# Reading a minibinder interface, substitution by substitution

The target is the bifunctional adenosylcobalamin biosynthesis protein, an enzyme that helps build coenzyme B12. Its site combines a glycine-rich loop, a largely hydrophobic surface of helices and loops, and a charged edge. The binder is an 89-residue minibinder.

Target sequence: MQNADISHQGSPDRLTVVTGGARSGKSRFAEGLVRAMARPKVYIATAEGRDDEMRARIAAHRADRAAGGWQTIEAPLDLAGALSDVAPGSAVLLDCATLWLTNILLAGRDLSAETGHLLDALKQSPAEVVIVTNEVGWSIVPENALARQFRDEQGRLNQRLAAQAGRVAVVVAGLPLWLKDPETGTGTGTA

Starting binder: QSFIFSSSEFFEIIFDLVKENGYDPELDEDGYLEIYNEDGDEPDEDEVEEFLIDNFDKYVEKHFPDNKEIQEQLMLMFIRFLTLYFLDF

The predicted pose of the binder on its target:
């Protein structure tokens, strides 16, 4: 008799990281991955719904996903709480870690602590999670201490996510390149 | 936590920035910022992003000198704006 709650314990194989630059098609690719899993679909949105000019975009995405059988959870700050509210056996699209990071910075929260909470929640989640993040360092960043801090922290978050994830894809010009995929042995060797 | 500026106020700042530098901004039917050059053509998206990144700090320093809290809040809003406006969701 197995004593471990293995079906609920997140493993590296349950987490997929999708990253890329601006306008790369990474969110569409990540969405496709979740749809292909044939599980109850949950969208965790990190954008806030109070911005007048962005409200229609957020509402339209939410409405579109609801029509496609998605449950939407809005979690601009509390990603760990949102992940814990997801039903076991679900497939989750978490879009995106970059907006989440801006939210944490604006709230004056401890980035290291909040990142640790997110990584722990991802590890404990029994869901199949696809998280969208960005390669901010591929873009020109303003000459500003805060912008450089953001670039560096996004890079650190991406490394920690990728280390924990079972699969990692970078999307360039609409095309995925798998950087880490245990099914093919890609990226599973020691560095 | 609340932004010091509303999204509308932030878009007005972006609007003013691009107008100061010879572009012709407008909002499309979904509320997204469209930027046209002086010939009325849409520049490449990378060109628009690079322009904004190159000039946003200068604008903030010019219009909000010596107010570090406002400058930091605007920079975070700008990073958020770049993420929402130029990144896929």
């Amino acid at each position: 008799m197995q004593n471990a709650d293995i079906s609920h314990q997140g493993s590296p194989d349950r987490l997929t990281v999708v990253t890329g630059g601006a306008r790369s098609g990474k969110s569409r690719f990540a969405e496709g991955l979740v749809r292909a899993m044939a599980r109850p679909k949950v969208y965790i949105a990190t954008a806030e719904g109070r911005d007048d000019e962005m409200r229609a975009r957020i509402a339209a995405h939410r409405a579109d996903r609801a029509a496609g059988g998605w449950q939407t959870i809005e979690a601009p700050l509390d990603l760990a709480g949102a992940l814990s509210d997801v039903a076991p056996g679900s497939a989750v699209l978490l879009d995106c870690a970059t907006l989440w990071l801006t939210n944490i910075l604006l709230a004056g929260r401890d980035l290291s602590a909040e990142t640790g909470h997110l990584l722990d929640a991802l590890k404990q989640s029994p869901a199949e999670v696809v998280i969208v993040t960005n390669e901010v360092g591929w873009s020109i960043v303003p000459e500003n201490a805060l912008a450089r801090q953001f670039r560096d922290e996004q890079g650190r978050l991406n490394q920690r996510l990728a280390a924990q994830a079972g699969r990692v894809a970078v999307v360039v010009a609409g095309l995925p390149l798998w950087l880490k995929d245990p099914e093919t042995g890609t990226g599973t060797g020691t560095a | 936590q609340s932004f010091i500026f509303s999204s509308s106020e932030f878009f007005e700042i972006i609007f003013d920035l691009v107008k100061e530098n010879g572009y012709d901004p407008e909002l499309d039917e979904d509320g997204y910022l469209e930027i046209y050059n002086e010939d009325g053509d849409e520049p490449d998206e990378d060109e628009v992003e690079e322009f904004l990144i190159d000039n946003f700090d200068k604008y903030v320093e010019k219009h909000f000198p010596d107010n570090k809290e406002i400058q930091e809040q605007l920079m975070l809003m700008f990073i958020r704006f770049l993420t929402l406006y130029f990144l896929d969701f």

Initially, the binder's third helix lies along target Leu99, Thr102, Leu146 and Phe150, with its tail at the loop spanning target Gly21 to Ser27. The second helix meets target Ile140 to Pro142, and the first faces target Asp51 and Glu53.

Every structure and binding outcome here is computed, and none is measured. Each step modifies the current lead, the best design so far, and substitutions always refer to the binder.

## Step 1: R80H + F89D

Carrying R80H + F89D, the design is predicted to bind more strongly than the starting one. Phe89 touched target Ser27 and His61, whereas Asp89 hydrogen-bonds to the target backbone from Arg23 to Ser27 and forms a salt bridge with Lys26. Such loops often cradle phosphate, so a carboxylate plausibly suits this one. Binder His80 keeps arginine's hydrogen bonds and adds contact with target Leu106. Both substitutions carry forward, their contributions unresolved.

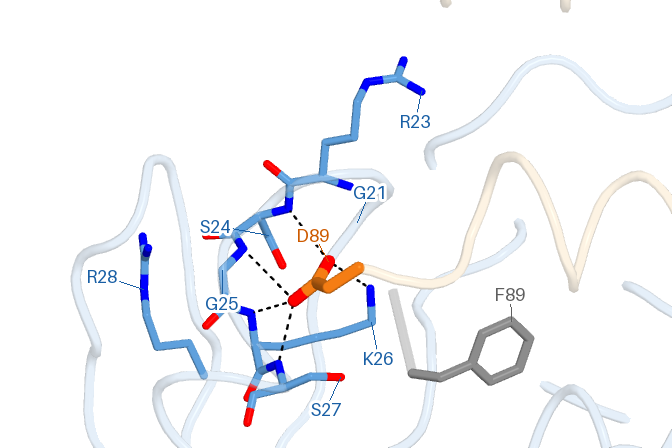
F89D beside target Arg23 to Ser27, with the old side chain gray, the new one orange and target residues blue. These views use one predicted model apiece and draw its polar contacts as dashes; a bond that most other predictions lack is treated as absent in the text.

## Step 2: F11K + T83V

The modeled complex suggests that F11K + T83V tightens binding. Binder Phe11 had no steady partner in the current lead, while Lys11 forms salt bridges with target Asp51 and Glu53. Binder Val83 retains threonine's contacts with target Thr98, Leu99 and Thr102 and also reaches Phe150. Charge matching, better hydrophobic packing or both may help. Both substitutions stay.

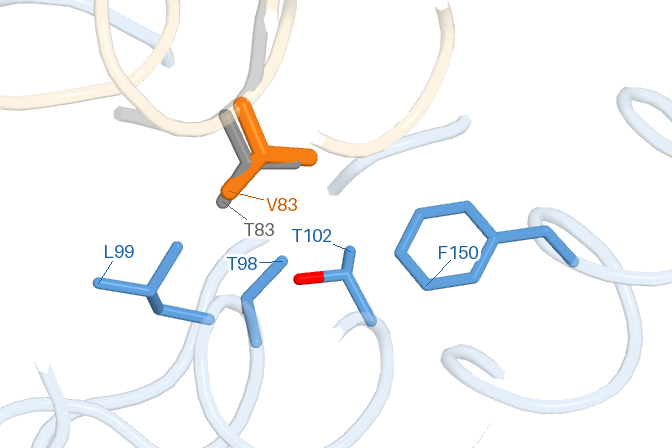
T83V among target Thr98, Leu99, Thr102 and Phe150.

## Step 3: M75Q + I79A + L87Q

If M75Q + I79A + L87Q is made, binding is expected to be far poorer. Binder Met75 and Ile79 covered the patch around target Leu146, and binder Leu87 lay against target Ala22 and Asn134. The variant cannot be placed reliably, so its contacts are unknown, although lost hydrophobic surface is a reasonable explanation. The current lead stands.

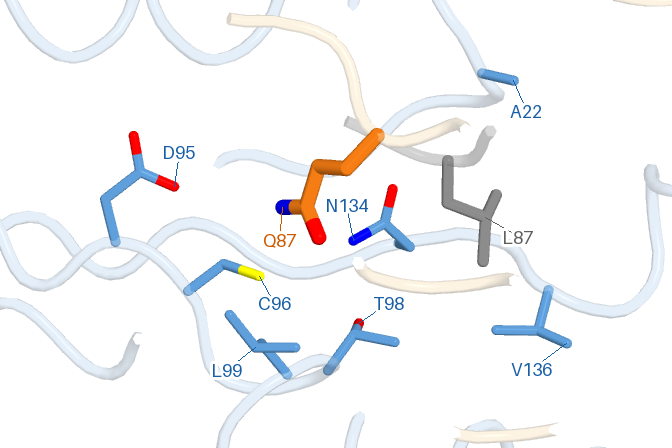
L87Q overlaid on the earlier pose, near target Ala22, Asn134 and Val136.

## Step 4: H80W + F86Y + D89W

H80W + F86Y + D89W is worth a look because it impairs predicted binding. Binder Trp89 abandons aspartate's loop interactions for target Ala47, Met54, Arg57 and His61. Binder Trp80 trades target Thr102 and Leu106 for Met54, and binder Tyr86 touches target Ala22 instead of bonding to Arg23. The pose shifts, perhaps to accommodate the larger rings. None is kept.

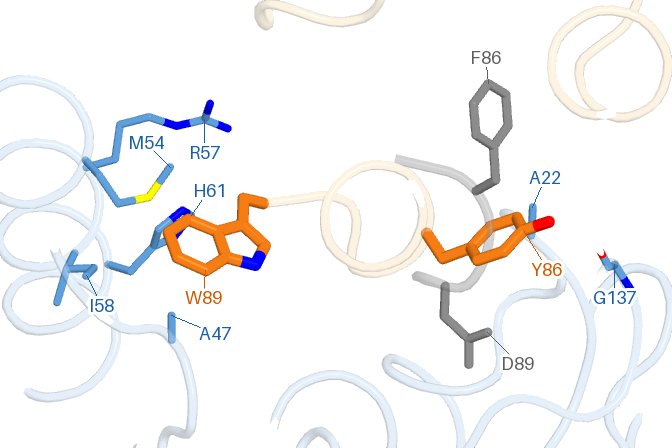
D89W and F86Y with target Ala22, Met54, Arg57 and His61.

## Step 5: S7P + L27F + L87M

Predicted affinity after S7P + L27F + L87M is improved. Binder Pro7 keeps serine's contact with target Asp51 and adds Arg50. Binder Met87 preserves a backbone hydrogen bond to target Lys26, while its side chain moves from target Ala22 and Asn134 to Val136, possibly helped by methionine's flexibility. Binder position 27 has no steady contact before or after. All three carry forward.

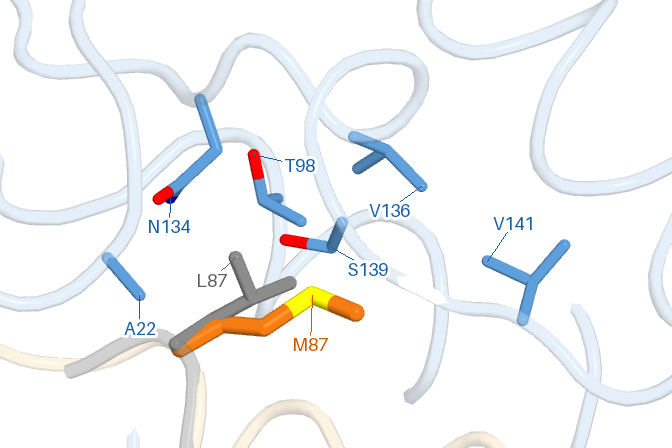
L87M near target Ala22, Asn134 and Val136.

## Step 6: F3Q + E72P + L84H

Modeled binding with F3Q + E72P + L84H worsens. Binder Leu84 nestled against target Met54 and Leu99, which the more polar histidine only grazes. Binder Gln3 exchanges phenylalanine's contact with target Leu106 for a hydrogen bond to Arg50. Binder Pro72 largely loses target Leu146 and may strain its own helix. Any of these could be costly, and all are dropped.

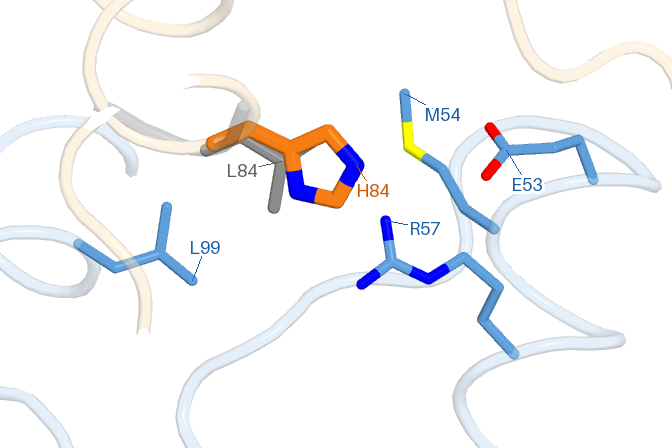
L84H beside target Glu53, Met54, Arg57 and Leu99.

## Step 7: E45Q + H80V + D88E

Carrying E45Q + H80V + D88E, the binder is predicted to be far weaker than the current lead. At binder position 45, a salt bridge to target Arg23 becomes a hydrogen bond. Binder Val80 loses histidine's hydrogen bond to target Thr102 and its contact with Leu106. Binder Glu88, like the aspartate, sits near negatively charged target Asp95, so attractions apparently weaken while a repulsion persists. The set is discarded.

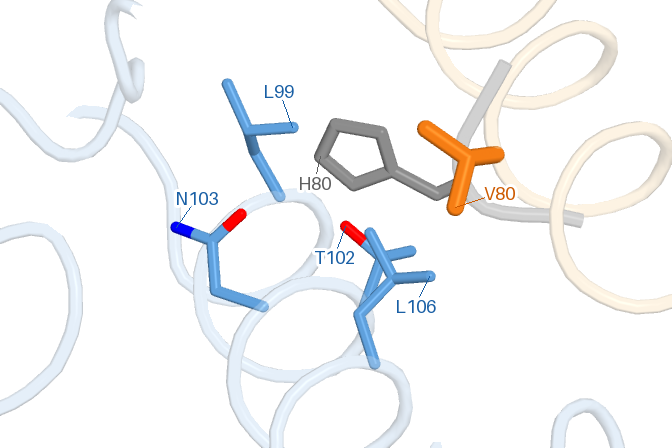
H80V with target Leu99, Thr102, Asn103 and Leu106.

## Step 8: V18A + D88M

The modeled complex suggests that V18A + D88M strengthens binding. Binder Met88 removes the negative charge beside target Asp95 and settles against Cys96 and Leu99. Exchanging repulsion for hydrophobic contact is the likeliest explanation, since binder position 18 has no steady target contact, though an effect of alanine on the fold remains possible. Both join the current lead.

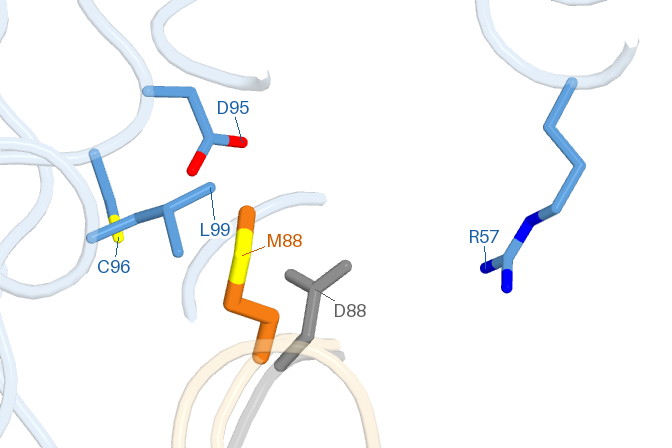
D88M beside target Asp95, Cys96 and Leu99.

## Step 9: I53A + L84F

If I53A + L84F is made, binding is expected to be comparable. Binder Ala53 still touches target Ile140 and Pro142. Binder Phe84 keeps leucine's partners and adds target Arg57 and Ile58, but binder His80 loses its hydrogen bond to target Thr102. Gains and losses may cancel, and neither substitution is adopted.

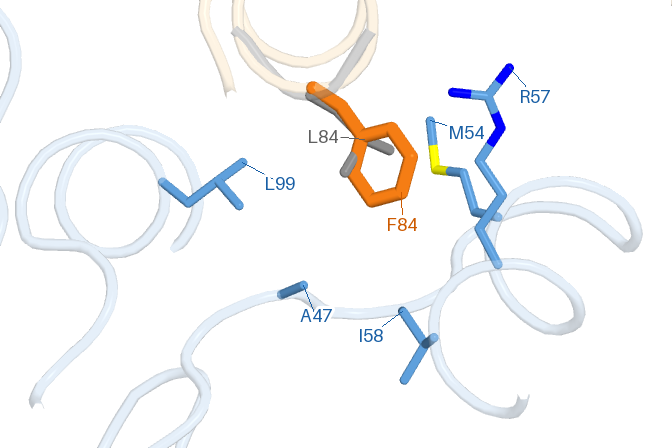
L84F among target Met54, Arg57, Ile58 and Leu99.

## Step 10: Y32D + E72D

Y32D + E72D merits a look because it leaves predicted binding about the same. Binder Asp32 keeps tyrosine's contact with target Glu53 but brings like charges together, while binder Asp72 touches target Leu146 as glutamate did. A regained salt bridge between binder Asp46 and target Arg23 might offset the repulsion. The current lead is unchanged.

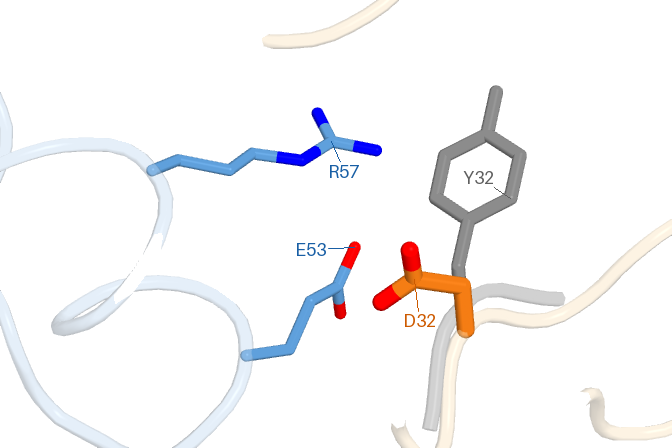
Y32D near target Glu53 and Arg57.

## Step 11: E45P + E49N + I53V

Computed affinity after E45P + E49N + I53V is improved. Where binder Glu49 had no steady contact, asparagine hydrogen-bonds to the backbone of target Ile140. Binder Val53 adds target Val141 to isoleucine's partners, Ile140 and Pro142. Binder Pro45 still touches target Arg23, whose salt bridge passes to binder Asp46. The second helix seems to fit better overall, and all three substitutions stay.

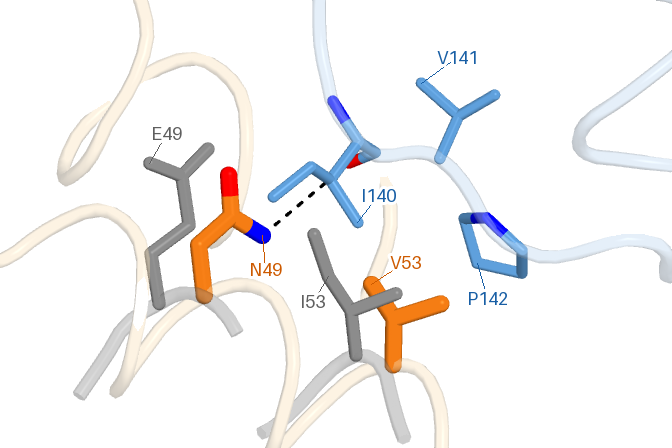
I53V and E49N along target Ile140, Val141 and Pro142.

## Step 12: D46P + V53S

Predicted binding with D46P + V53S worsens. Proline at binder position 46 gives up the salt bridge to target Arg23 and merely brushes Ile140. Binder Ser53 retains only target Pro142 of valine's partners. Since alanine was tolerated there in step 9, serine's polarity or the accompanying proline seems a likelier cause than size alone. Neither is kept.

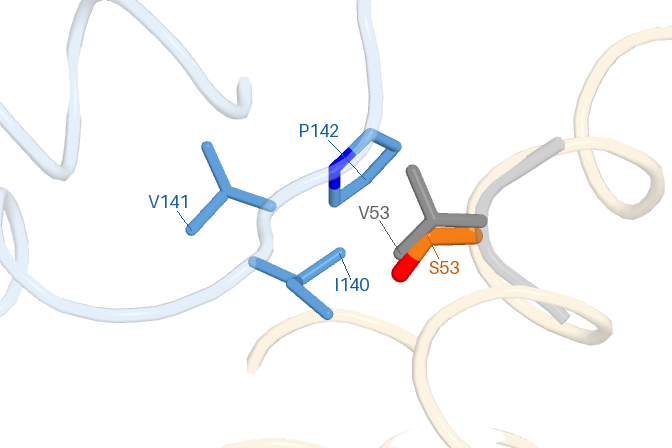
V53S beside target Ile140, Val141 and Pro142.

## Step 13: Y36R + Q73L + L84F

Carrying Y36R + Q73L + L84F, the design is expected to bind far more weakly. Binder Phe84 adds target Ala47 and Arg57 to leucine's contacts, but the pose shifts, separating binder Phe3 from target Leu106 and breaking binder Lys11's bridge to target Asp51. Binder positions 36 and 73 have no steady contacts before or after, so the contacts do not identify the cause. The current lead remains.

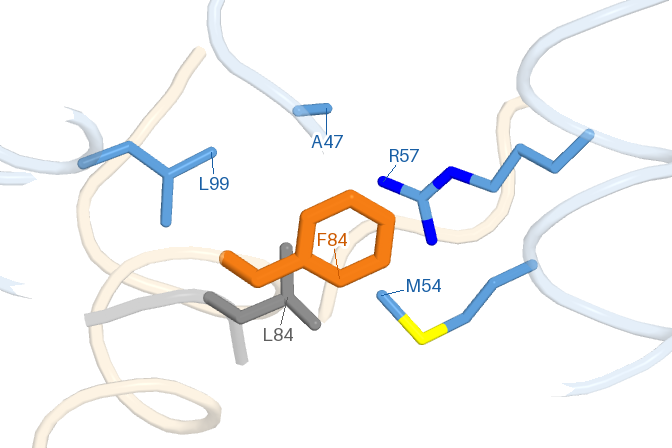
L84F with target Ala47, Met54, Arg57 and Leu99.

## Step 14: E72D + L84F

The modeled complex suggests that E72D + L84F does not appreciably change binding. Binder Asp72 meets target Leu146, which glutamate only skimmed, and binder Phe84 adds target Arg57. Hydrogen bonds from binder Asn49 and His80 disappear. Phenylalanine again appears tolerable, suggesting that it does not explain step 13 by itself. Neither substitution carries forward.

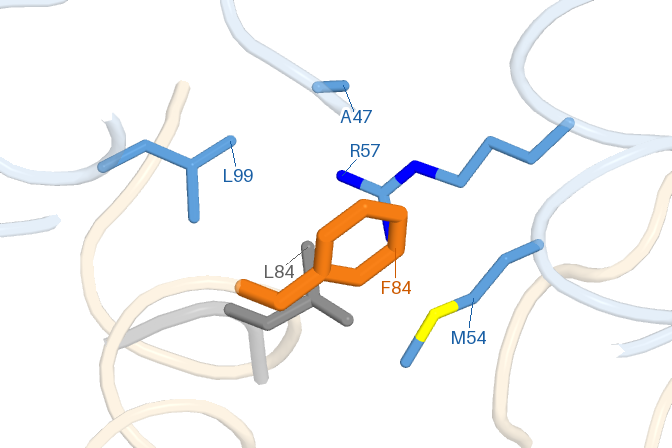
L84F near target Met54, Arg57 and Leu99.

## Step 15: E29K + D30N + E72D

With E29K + D30N + E72D, binding is predicted to be comparable. Binder position 29 still lacks a steady partner, and position 30 still only grazes target Glu53, so these loop charges probably matter little. Binder Asp72 again makes fuller contact with target Leu146, without evident benefit. The current lead stands.

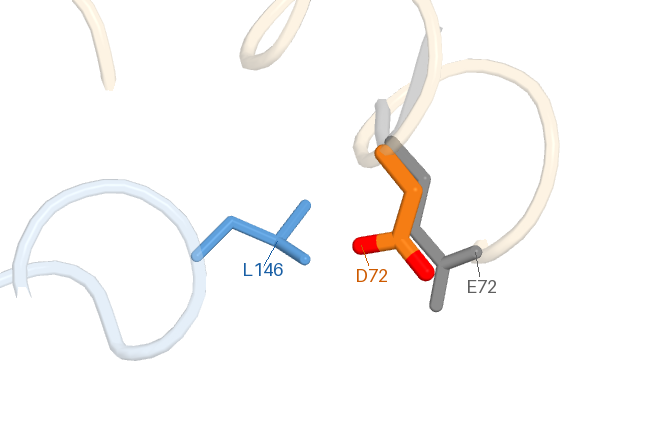
E72D beside target Leu146.

## Step 16: H80L + L84Y + F86V

H80L + L84Y + F86V deserves a look because it greatly impairs predicted binding. Binder Leu80 keeps histidine's packing but not its hydrogen bond to target Thr102. Binder Tyr84 retains target Met54 and loses Leu99, while binder Val86 loses the backbone hydrogen bond to target Arg23. The Thr102 bond also vanished in neutral steps 9 and 14, so the damage may be cumulative. All three are dropped.

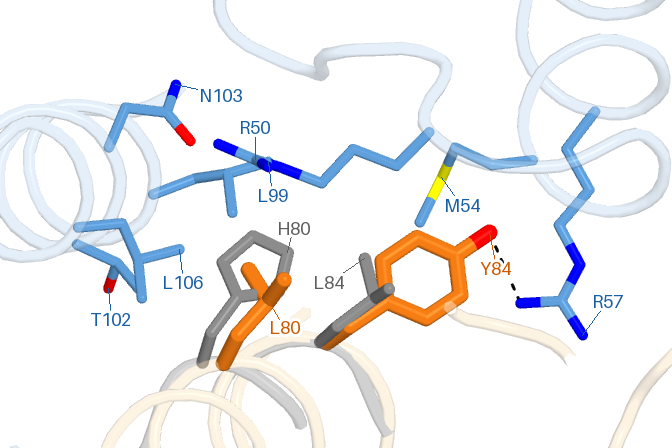
H80L and L84Y among target Met54, Leu99, Thr102 and Leu106.

## Step 17: P7D + V83L + M87Q

Predicted affinity after P7D + V83L + M87Q is sharply reduced. Replacing binder Pro7 with aspartate puts a like charge beside target Asp51. Binder Leu83 keeps only target Thr98 of valine's partners, suggesting a poor fit. Binder Gln87 finds new hydrogen bonds but loses methionine's contacts with target Val136 and Ser139. None is adopted.

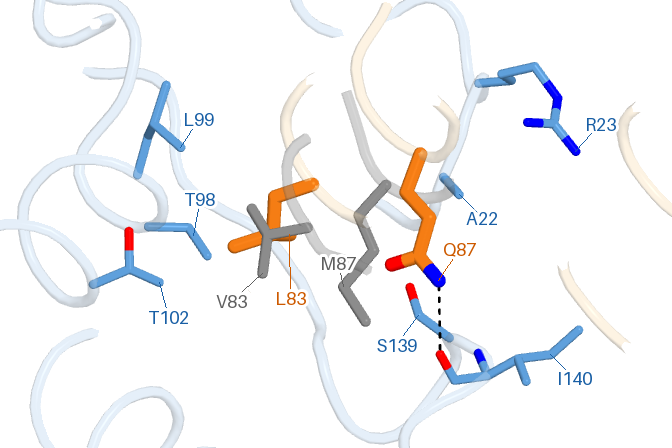
M87Q and V83L with target Ala22, Arg23, Thr98, Leu99 and Ile140.

## What this target wants

The best design overall emerges from step 11. It carries S7P + F11K + V18A + L27F + E45P + E49N + I53V + R80H + T83V + L87M + D88M + F89D and is predicted to bind far better than the start, with a confidently modeled interface.

Final binder: QSFIFSPSEFKEIIFDLAKENGYDPEFDEDGYLEIYNEDGDEPDPDEVNEFLVDNFDKYVEKHFPDNKEIQEQLMLMFIHFLVLYFMMD

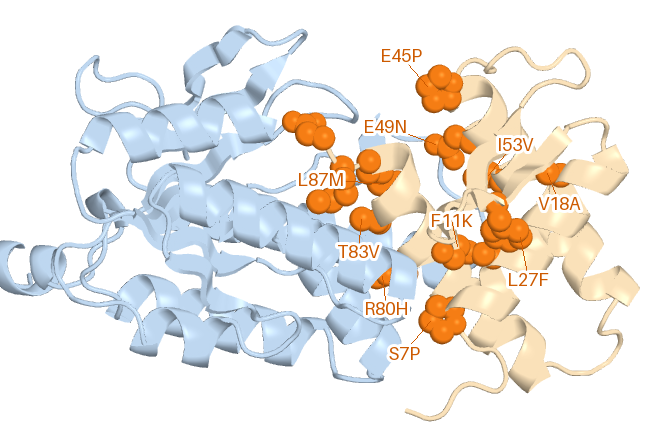
The final complex, with the target pale blue, the binder pale orange and side chains that differ from the start as orange spheres.

Because substitutions come in groups, individual preferences remain inferences. The predictions favor a hydrophobic face on the binder's third helix: Met75, Leu76 and Ile79 around target Leu146, compact valine at binder position 83, leucine or possibly phenylalanine at 84, and methionine at 87. Histidine at 80 offers both packing and hydrogen bonding. In the binder's tail, they favor an uncharged, hydrophobic residue at 88, near target Asp95, and aspartate at 89 for the glycine-rich loop.

Around this core, the favored design pairs binder Lys11 with target Asp51 and Glu53, binder Asp46 with target Arg23, and binder Asn49 and Val53 with the target's Ile140 loop. The predictions disfavor combinations that make the hydrophobic face polar, enlarge Val83, put tryptophan at binder positions 80 and 89, or bring an acid beside target Asp51.